Researcher: The target is a thioredoxin-like fold domain-containing protein from unclassified Planctomycetota.

Target sequence: MGAVTYPNTAVVDFINKYFVPLQVNLQSDSNLPARHRVFWTPTIVILDTDGIEYYRFYGFLPPDEFIPQLQFGLARMALEKQNFRQAIIELNGIVDKHPKSDIAPEAQYWLAVSEYKSTHNVDILLGAWRKLKKDYPNSIWAKKVSFVKD

Starting binder: QKKDEKEERILRAAEALAGKDPKVRKKFIKLMKKARKKKGKDKPYLVFFNEGNSPFDRLFAAAQKR

The predicted pose of the binder on its target:
């Protein structure tokens, strides 16, 4: 289990390509867990260059789940900064390369939203949400768009 | 100036992680300055909060080597 994720070449390469990795040892300051709302370790947090948090997740994940979580964090940051072109790139990466990952249904949901925000075309939004219902019918994200007629 | 803007961003990020504790802030400022020279200027931080002796210590070490 640890050996498969750890160190995994694909995970290491993805981290180095897109992030500046930092480690915080919670034993070195007793106030850090409360300050950062860390209730479980490991907690992985994505901050922009100003230190603003955009995404977090926690616990062990195998490489095929860890990488799409990291990519979703990049997408989340792009969305919150209203960079819809970049958000589309990151969300497409998840759906195309990690279609079976647990985050893929949510990625498809926000991909549809990002494409809509970029084009202002309702048919693109509805079409992409119908794809979500088709490809991930048992996901909560498909339920969130259940109002969309097939 | 240009130096002041880059320094301000690092100081803000360090304060976000450490608050105003001067010892912890100084540690993060040093780490962030070193990491920025090595890894690139515009990449977001990926912060691993852990207790040590975890499988993620080896992941972090491997990422630092490359």
């Amino acid at each position: 289990m640890g050996a498969v994720t750890y160190p995994n070449t694909a995970v290491v390469d993805f981290i180095n390509k897109y992030f500046v990795p930092l480690q915080v040892n919670l034993q070195s300051d007793s106030n850090l867990p409360a300050r950062h709302r860390v209730f479980w370790t490991p907690t992985i947090v994505i901050l922009d260059t100003d230190g603003i948090e955009y995404y977090r997740f926690y616990g062990f994940l195998p490489p095929d789940e860890f990488i799409p979580q990291l990519q979703f964090g990049l997408a989340r940051m792009a969305l919150e900064k209203q960079n819809f072109r970049q958000a589309i790139i990151e969300l497409n990466g998840i759906v195309d390369k990690h279609p079976k990952s647990d985050i893929a249904p949510e990625a498809q949901y926000w991909l549809a939203v990002s494409e809509y925000k970029s084009t202002h075309n309702v048919d693109i939004l509805l079409g992409a949400w119908r794809k979500l219902k088709k490809d991930y019918p048992n996901s909560i994200w498909a339920k969130k768009v259940s109002f969309v007629k097939d | 100036q240009k130096k002041d803007e880059k320094e301000e961003r690092i100081l803000r990020a360090a304060e976000a992680l450490a608050g105003k504790d001067p010892k912890v802030r100084k540690k993060f400022i040093k780490l962030m300055k070193k990491a920025r020279k090595k890894k690139g200027k515009d990449k977001p931080y990926l912060v691993f909060f852990n207790e040590g002796n975890s499988p993620f210590d080896r992941l972090f070490a491997a990422a630092q080597k490359r």

Modeller: All structures and outcomes here are computed predictions, untested by experiment.

Researcher: Would the Ala13Tyr/Val47Lys variant bind the target better or worse than the starting design, our first reference?

Modeller: Far worse, by prediction. The binder's Ala13, in helix 1, only grazes the target, while its strand residue Val47 rests against target Leu22, Val24 and Leu47. The variant has no reliable bound arrangement, so new contacts can't be described. Burying a charge in that hydrophobic patch is a plausible cause, but the bulky tyrosine could also contribute.

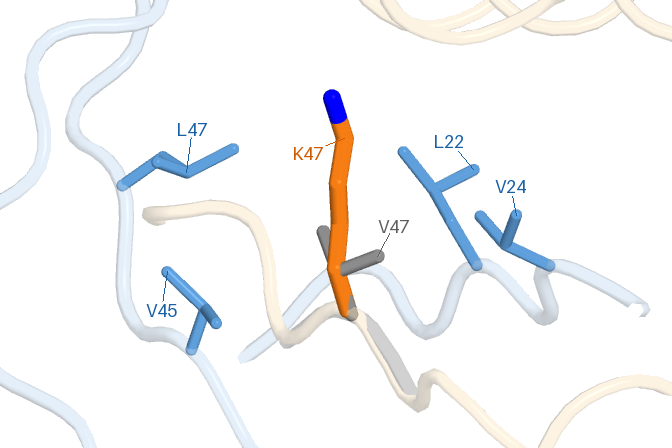
Val47Lys with target Leu22, Val24, Val45 and Leu47, showing the old side chain in gray, the new in orange and target residues in blue. Here and below, any dashes link polar atoms that lie close in one sampled model; the description keeps to bonds found in a majority of the models.

Researcher: Should I expect Arg9Lys/Tyr45Arg/Phe56Ala to leave binding intact, or change it?

Modeller: Expect a change for the worse. In helix 1, Lys9 loses arginine's salt bridge to target Asp50. On the strand, Arg45 keeps its backbone hydrogen bond but drops tyrosine's contacts with target Leu22 and Thr49. In helix 3, Ala56 is too small to replace a ring lying against target Pro42, Phe60 and Phe66. Any of these losses could matter.

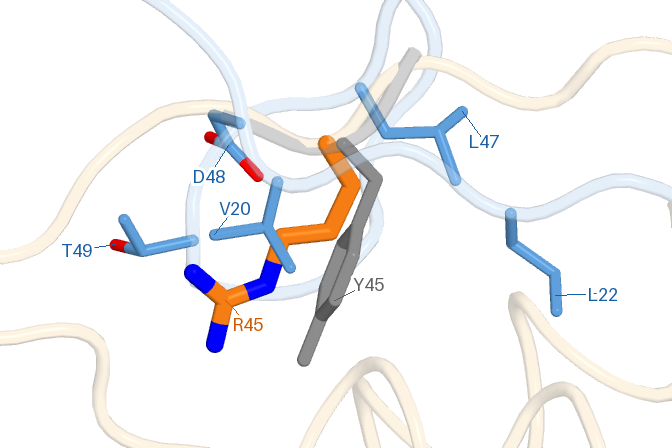
Tyr45Arg with target Val20, Leu22, Leu47 and Thr49.

Researcher: How would Lys6Gln/Gly52Glu change the binder's engagement with the target?

Modeller: It strengthens predicted engagement, and this variant becomes the reference. Position 6, in helix 1, makes no lasting contact either way. In the loop after the strand, Glu52 takes over a backbone hydrogen bond to target Gln27 from the binder's Glu51. That exchange doesn't clearly explain the gain, and neither swap can be credited alone.

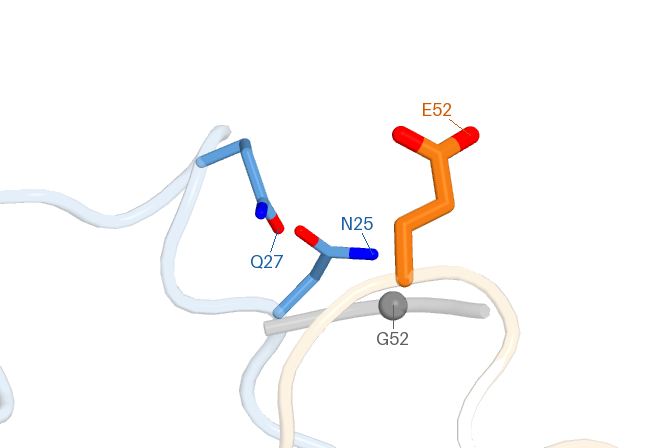
Gly52Glu with target Asn25 and Gln27.

Researcher: Would Phe60Tyr, in helix 3, bind better or worse than the reference?

Modeller: Better in the prediction, so it is carried forward. Both rings lie against target Pro21, Leu22 and Gln23. A hydroxyl may suit this partly polar surface, but no new hydrogen bond appears, and the contacts leave the improvement unexplained.

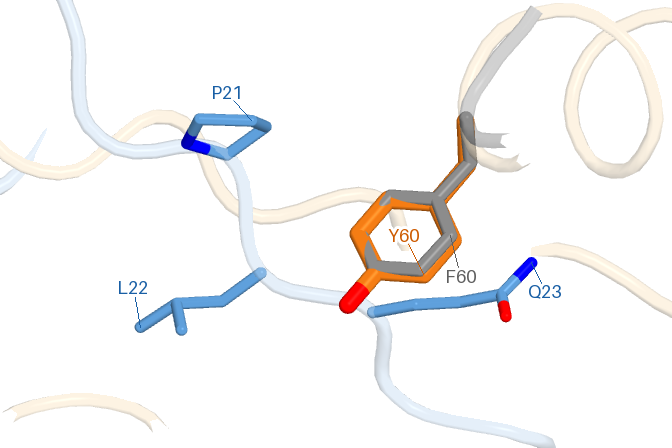
Phe60Tyr with target Pro21, Leu22 and Gln23.

Researcher: Should Gln64Phe, further along that helix, leave binding intact or change it?

Modeller: It changes predicted binding for the worse. Glutamine only brushes target Pro21, and phenylalanine does no more. The ring probably adds hydrophobic surface with little to bury it against, while giving up a side chain that can hydrogen-bond.

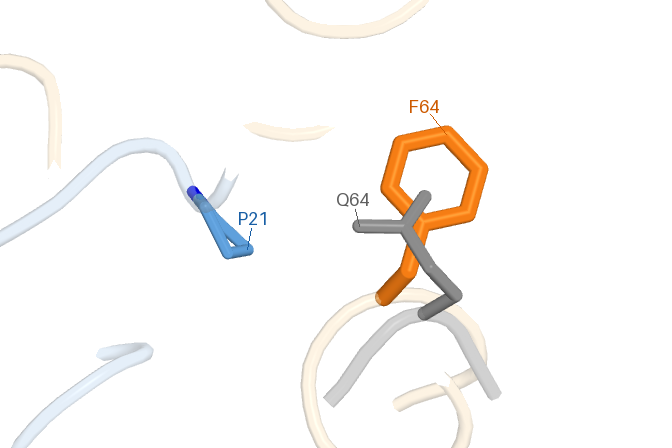
Gln64Phe with target Pro21.

Researcher: How would Tyr45Arg on its own change engagement?

Modeller: It greatly weakens modelled engagement. Arginine keeps the backbone hydrogen bond to target Leu47 and still touches target Val20, Leu22 and Thr49, but loses the side-chain contact with that Leu47. The salt bridge from binder Arg12 to target Asp50 also goes. A flexible, charged chain seems a poor substitute for tyrosine on this largely hydrophobic surface.

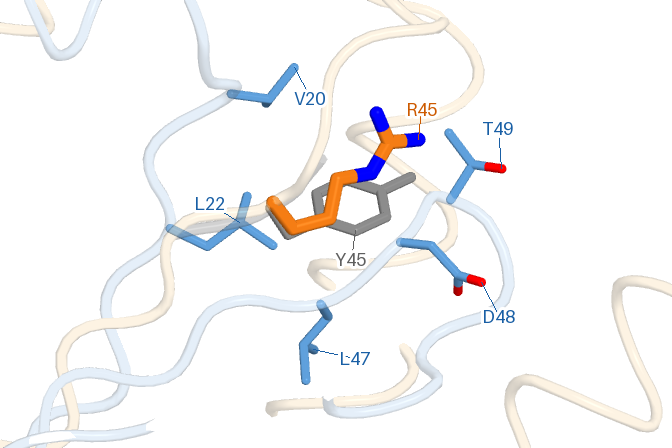
Tyr45Arg with target Val20, Leu22, Leu47 and Thr49.

Researcher: Would Leu31Gln, in helix 2, bind better or worse?

Modeller: Neither; it is predicted to be about the same, and the reference stays. Leucine and glutamine both just skim target Leu22. So little contact probably explains why a polar side chain is tolerated.

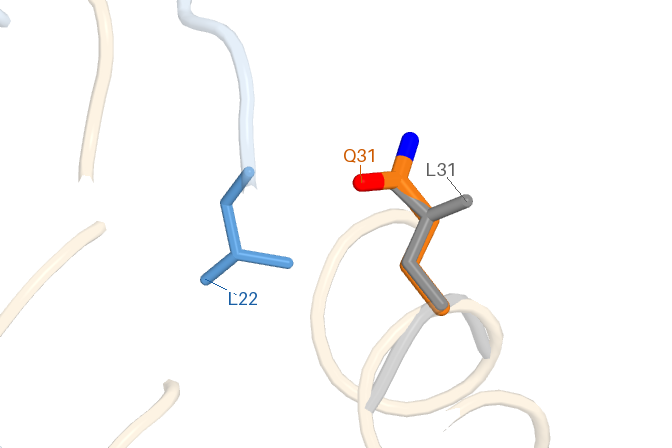
Leu31Gln with target Leu22.

Researcher: Should I expect Phe49Leu, on the strand, to preserve binding or change it?

Modeller: Expect it to worsen. Phenylalanine sits among target Val24, Leu32, Pro33, His36, Val38, Thr43 and Val45. Leucine keeps the backbone hydrogen bond to target Thr43 and picks up target Leu26, but no longer reaches Leu32 or Pro33. The smaller side chain apparently fills this pocket less well.

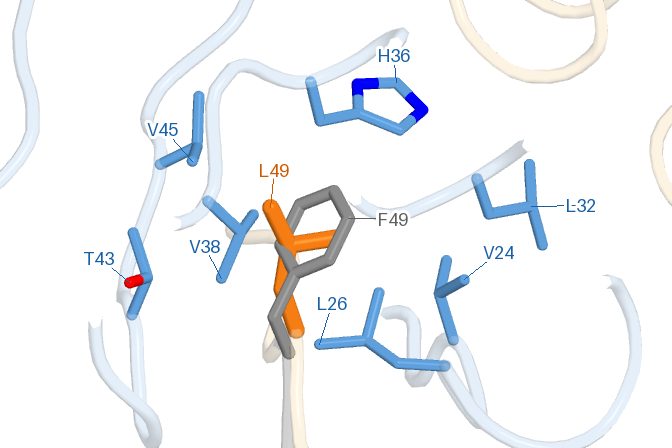
Phe49Leu with target Val24, Leu26, Leu32, His36, Val38, Thr43 and Val45.

Researcher: What would Lys39Pro/Phe49His/Tyr60Trp do to engagement?

Modeller: It weakens it sharply in the prediction. In helix 2, Pro39 loses lysine's hydrogen bonds to target Asn16 and the backbone of target Phe19, and proline may disturb the helix. The smaller, more polar His49 loses target Leu32, Pro33 and Val45. Trp60 makes no lasting contact where tyrosine fitted. With all these sites disrupted, the blame can't be apportioned.

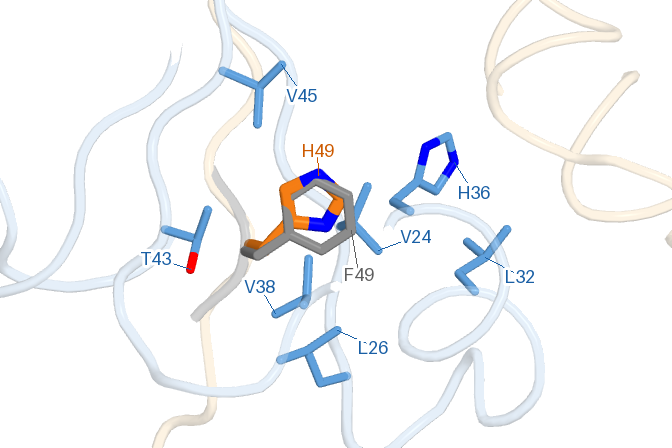
Phe49His with target Val24, Leu26, Leu32, His36, Val38, Thr43 and Val45.

Researcher: Would Lys39Tyr bind better or worse than the reference?

Modeller: Worse, as modelled. The ring lies against target Asn16, Val20 and Pro21, but lysine's hydrogen bonds to target Asn16 and Phe19 are gone. This spot seems to value a long, flexible hydrogen-bond donor above extra packing.

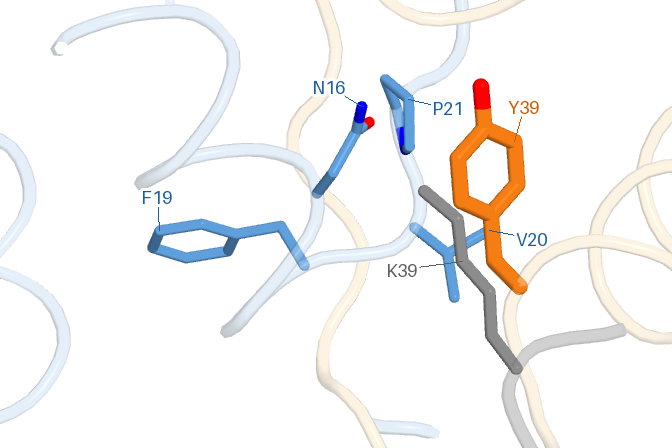
Lys39Tyr with target Asn16, Phe19, Val20 and Pro21.

Researcher: Should Phe48Tyr/Phe56Arg leave binding intact, or change it?

Modeller: Predicted binding changes greatly for the worse. On the strand, Tyr48 keeps the backbone hydrogen bonds to target Leu22 and Val24 and adds contact with target Pro42. Arg56 loses everything phenylalanine touched: target Tyr6, Pro42, Ile44, Phe60 and Phe66. Vacating that hydrophobic site is the likelier cause, though burying the hydroxyl of Tyr48 could also cost something.

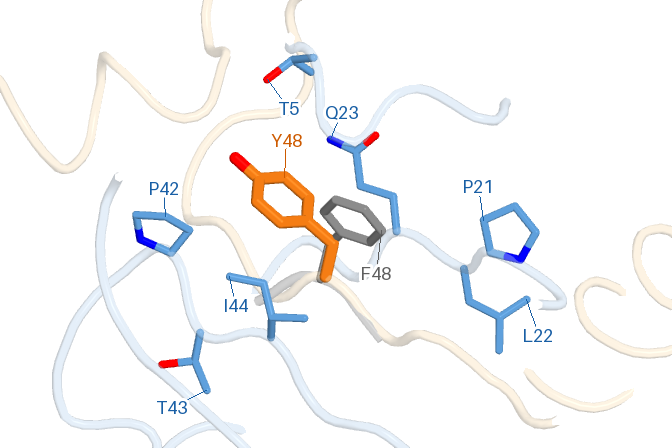
Phe48Tyr with target Leu22, Gln23, Pro42 and Ile44.

Researcher: How would Val47Trp change engagement?

Modeller: It weakens computed engagement. Tryptophan keeps valine's contacts with target Leu22 and Leu47 and extends to target Gln23, Val24, His36 and Val45. However, the binder's Leu17 and Val24 both lose target Leu32, and binder Glu15 loses its backbone hydrogen bond to target Arg35. The large ring may gain its contacts by displacing its neighbours.

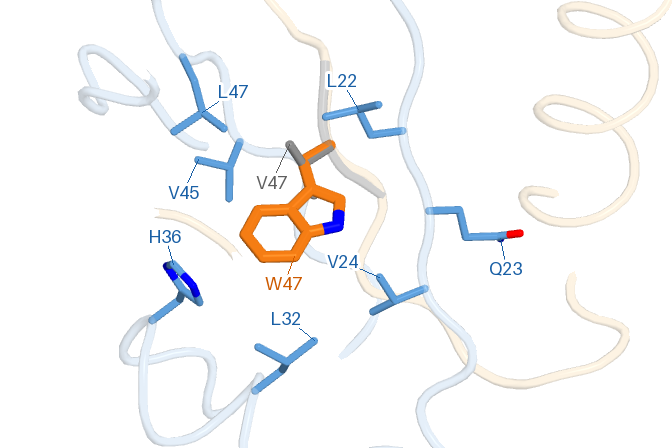
Val47Trp with target Leu22, Gln23, Val24, His36, Val45 and Leu47.

Researcher: Would Tyr45Phe bind better or worse?

Modeller: Far worse, by prediction. Phenylalanine retains the contacts with target Val20, Leu22, Leu47 and Thr49, and the backbone hydrogen bond. Elsewhere a few contacts slip, including binder Lys39's bond to target Phe19. Since arginine also fares badly, both ring and hydroxyl seem to matter, although the contacts don't reveal what the hydroxyl does.

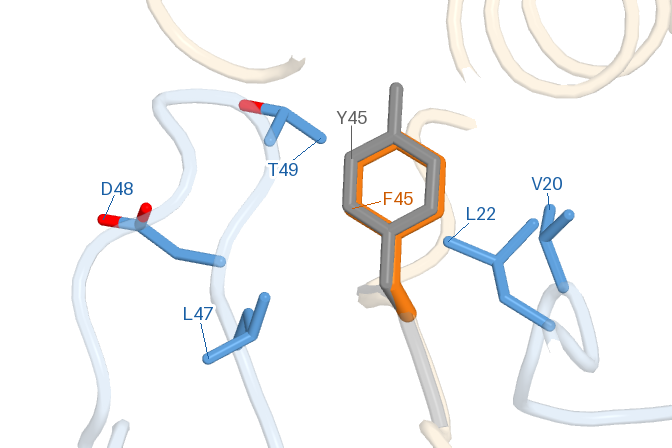
Tyr45Phe with target Val20, Leu22, Leu47 and Thr49.

Researcher: Should I expect Val47Trp/Asn50Phe/Pro55Phe to preserve binding or change it?

Modeller: Expect a large change for the worse. Trp47 again spreads across the target. In the loop, Phe50 replaces asparagine's hydrogen bond to target Gln23 with simple packing. In helix 3, Phe55 keeps target Phe60 but trades target Tyr6 for Thr5 and Pro7. The drop exceeds that of Val47Trp alone, suggesting that one or both phenylalanines add to the cost.

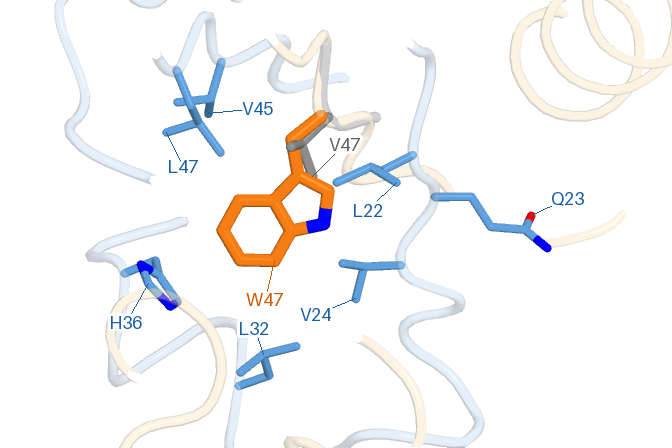
Val47Trp with target Leu22, Gln23, Val24, His36 and Leu47.

Researcher: How would Arg12Tyr/Leu17Phe, both in helix 1, affect engagement?

Modeller: It leaves predicted engagement about unchanged, so the reference stays. Tyr12 touches target Asp50 but can't form arginine's salt bridge. Phe17 keeps leucine's contacts with target Leu32 and His36 and adds target Val24 and Leu47. A loss and a gain may cancel, or both swaps may matter little.

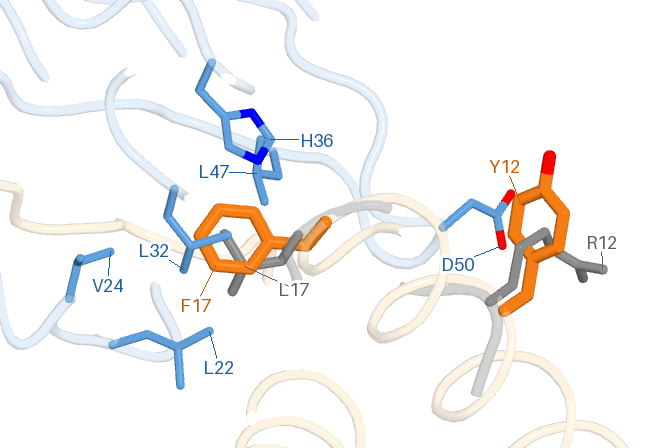
Leu17Phe and Arg12Tyr with target Val24, Leu32, His36, Leu47 and Asp50.

Researcher: Would Phe28Met/Leu46Ile/Phe56Tyr bind better or worse than the reference?

Modeller: Worse, as computed. In helix 2, Met28 makes only glancing contact where phenylalanine rested on target Leu22 and Leu32. On the strand, Ile46 keeps the backbone pairing but trades target Ile46 for Pro21 and Phe66. Tyr56 retains its packing and adds hydrogen bonds to the backbone of target Gly59 and Leu61. The lost ring at 28 or the altered branching at 46 might outweigh those bonds, but no swap is isolated.

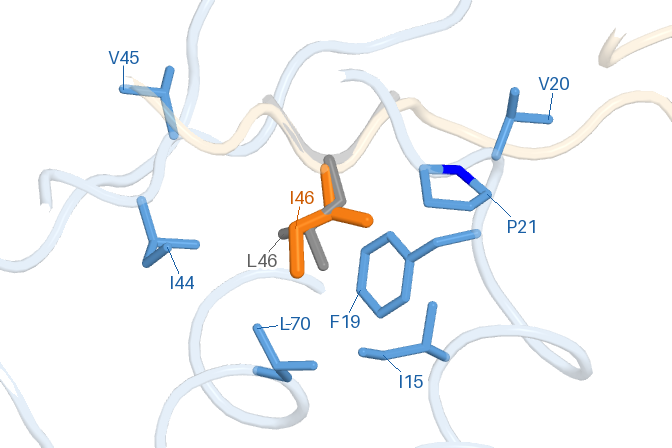
Leu46Ile with target Ile15, Phe19, Pro21, Ile44 and Leu70.

Researcher: Should Leu31Gln/Lys38Ser/Arg66Gln leave binding intact, or change it?

Modeller: It changes predicted binding for the better, and the variant becomes the reference. Gln31 still skims target Leu22, and position 38, in helix 2, has no lasting contact before or after. At the binder's C-terminus, Gln66 stays against target Val12 and replaces a salt bridge to target Asp13 with hydrogen bonds to Asp13 and Asn16. Glutamine's amide can both donate and accept, which may suit this polar edge. Leu31Gln alone is neutral, so the gain probably involves the other swaps, without singling out either.

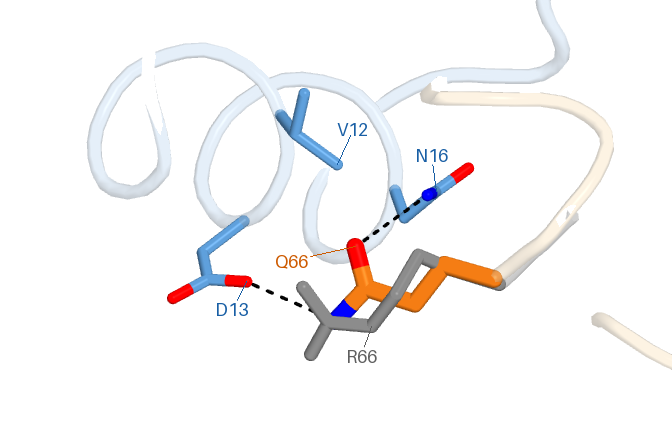
Arg66Gln with target Val12, Asp13 and Asn16.

Researcher: Which design is best overall?

Modeller: This last variant, which carries Lys6Gln/Leu31Gln/Lys38Ser/Gly52Glu/Phe60Tyr/Arg66Gln. It is predicted to bind far better than the starting design, with a confidently modelled interface.

Final binder: QKKDEQEERILRAAEALAGKDPKVRKKFIKQMKKARKSKGKDKPYLVFFNEENSPFDRLYAAAQKQ

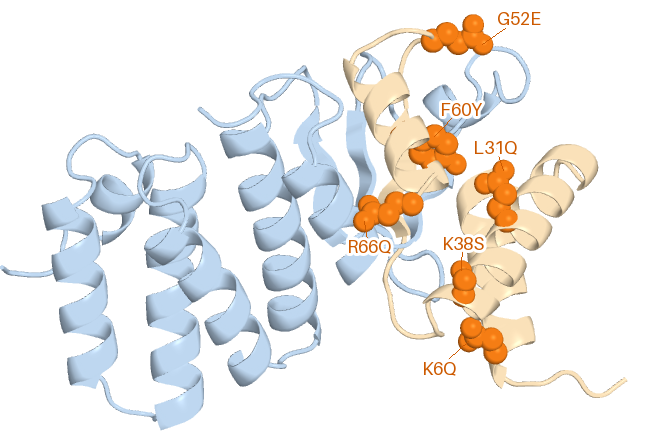
The final complex, with the target in pale blue, the binder in pale orange and side chains that differ from the start as orange spheres.

Researcher: What does this target want from a binder?

Modeller: The predictions favor a central segment, binder residues 44 to 49, whose backbone pairs with target Val20, Leu22 and Val24 on one side and Thr43, Val45 and Leu47 on the other. Its side chains fare best as they start: tyrosine specifically at 45, compact valine at 47 and phenylalanine filling the pocket at 49. Leu46 and Phe48 also pack extensively, though their replacements appear only alongside other swaps.

Around that strand, the predictions favor tyrosine at binder position 60, against target Pro21 to Gln23, and lysine at 39, donating hydrogen bonds to target Asn16 and Phe19. Combined swaps suggest, less firmly, keeping aromatic rings at 28 and 56 and asparagine at 50. At the rim, the best design has polar glutamines at 64 and 66, and position 31 tolerates one too.

The predictions argue against putting charge on the hydrophobic patches, shrinking Phe49, removing the hydroxyl of Tyr45, and introducing large rings at 39, 47 or 64, even where a ring touches more of the target.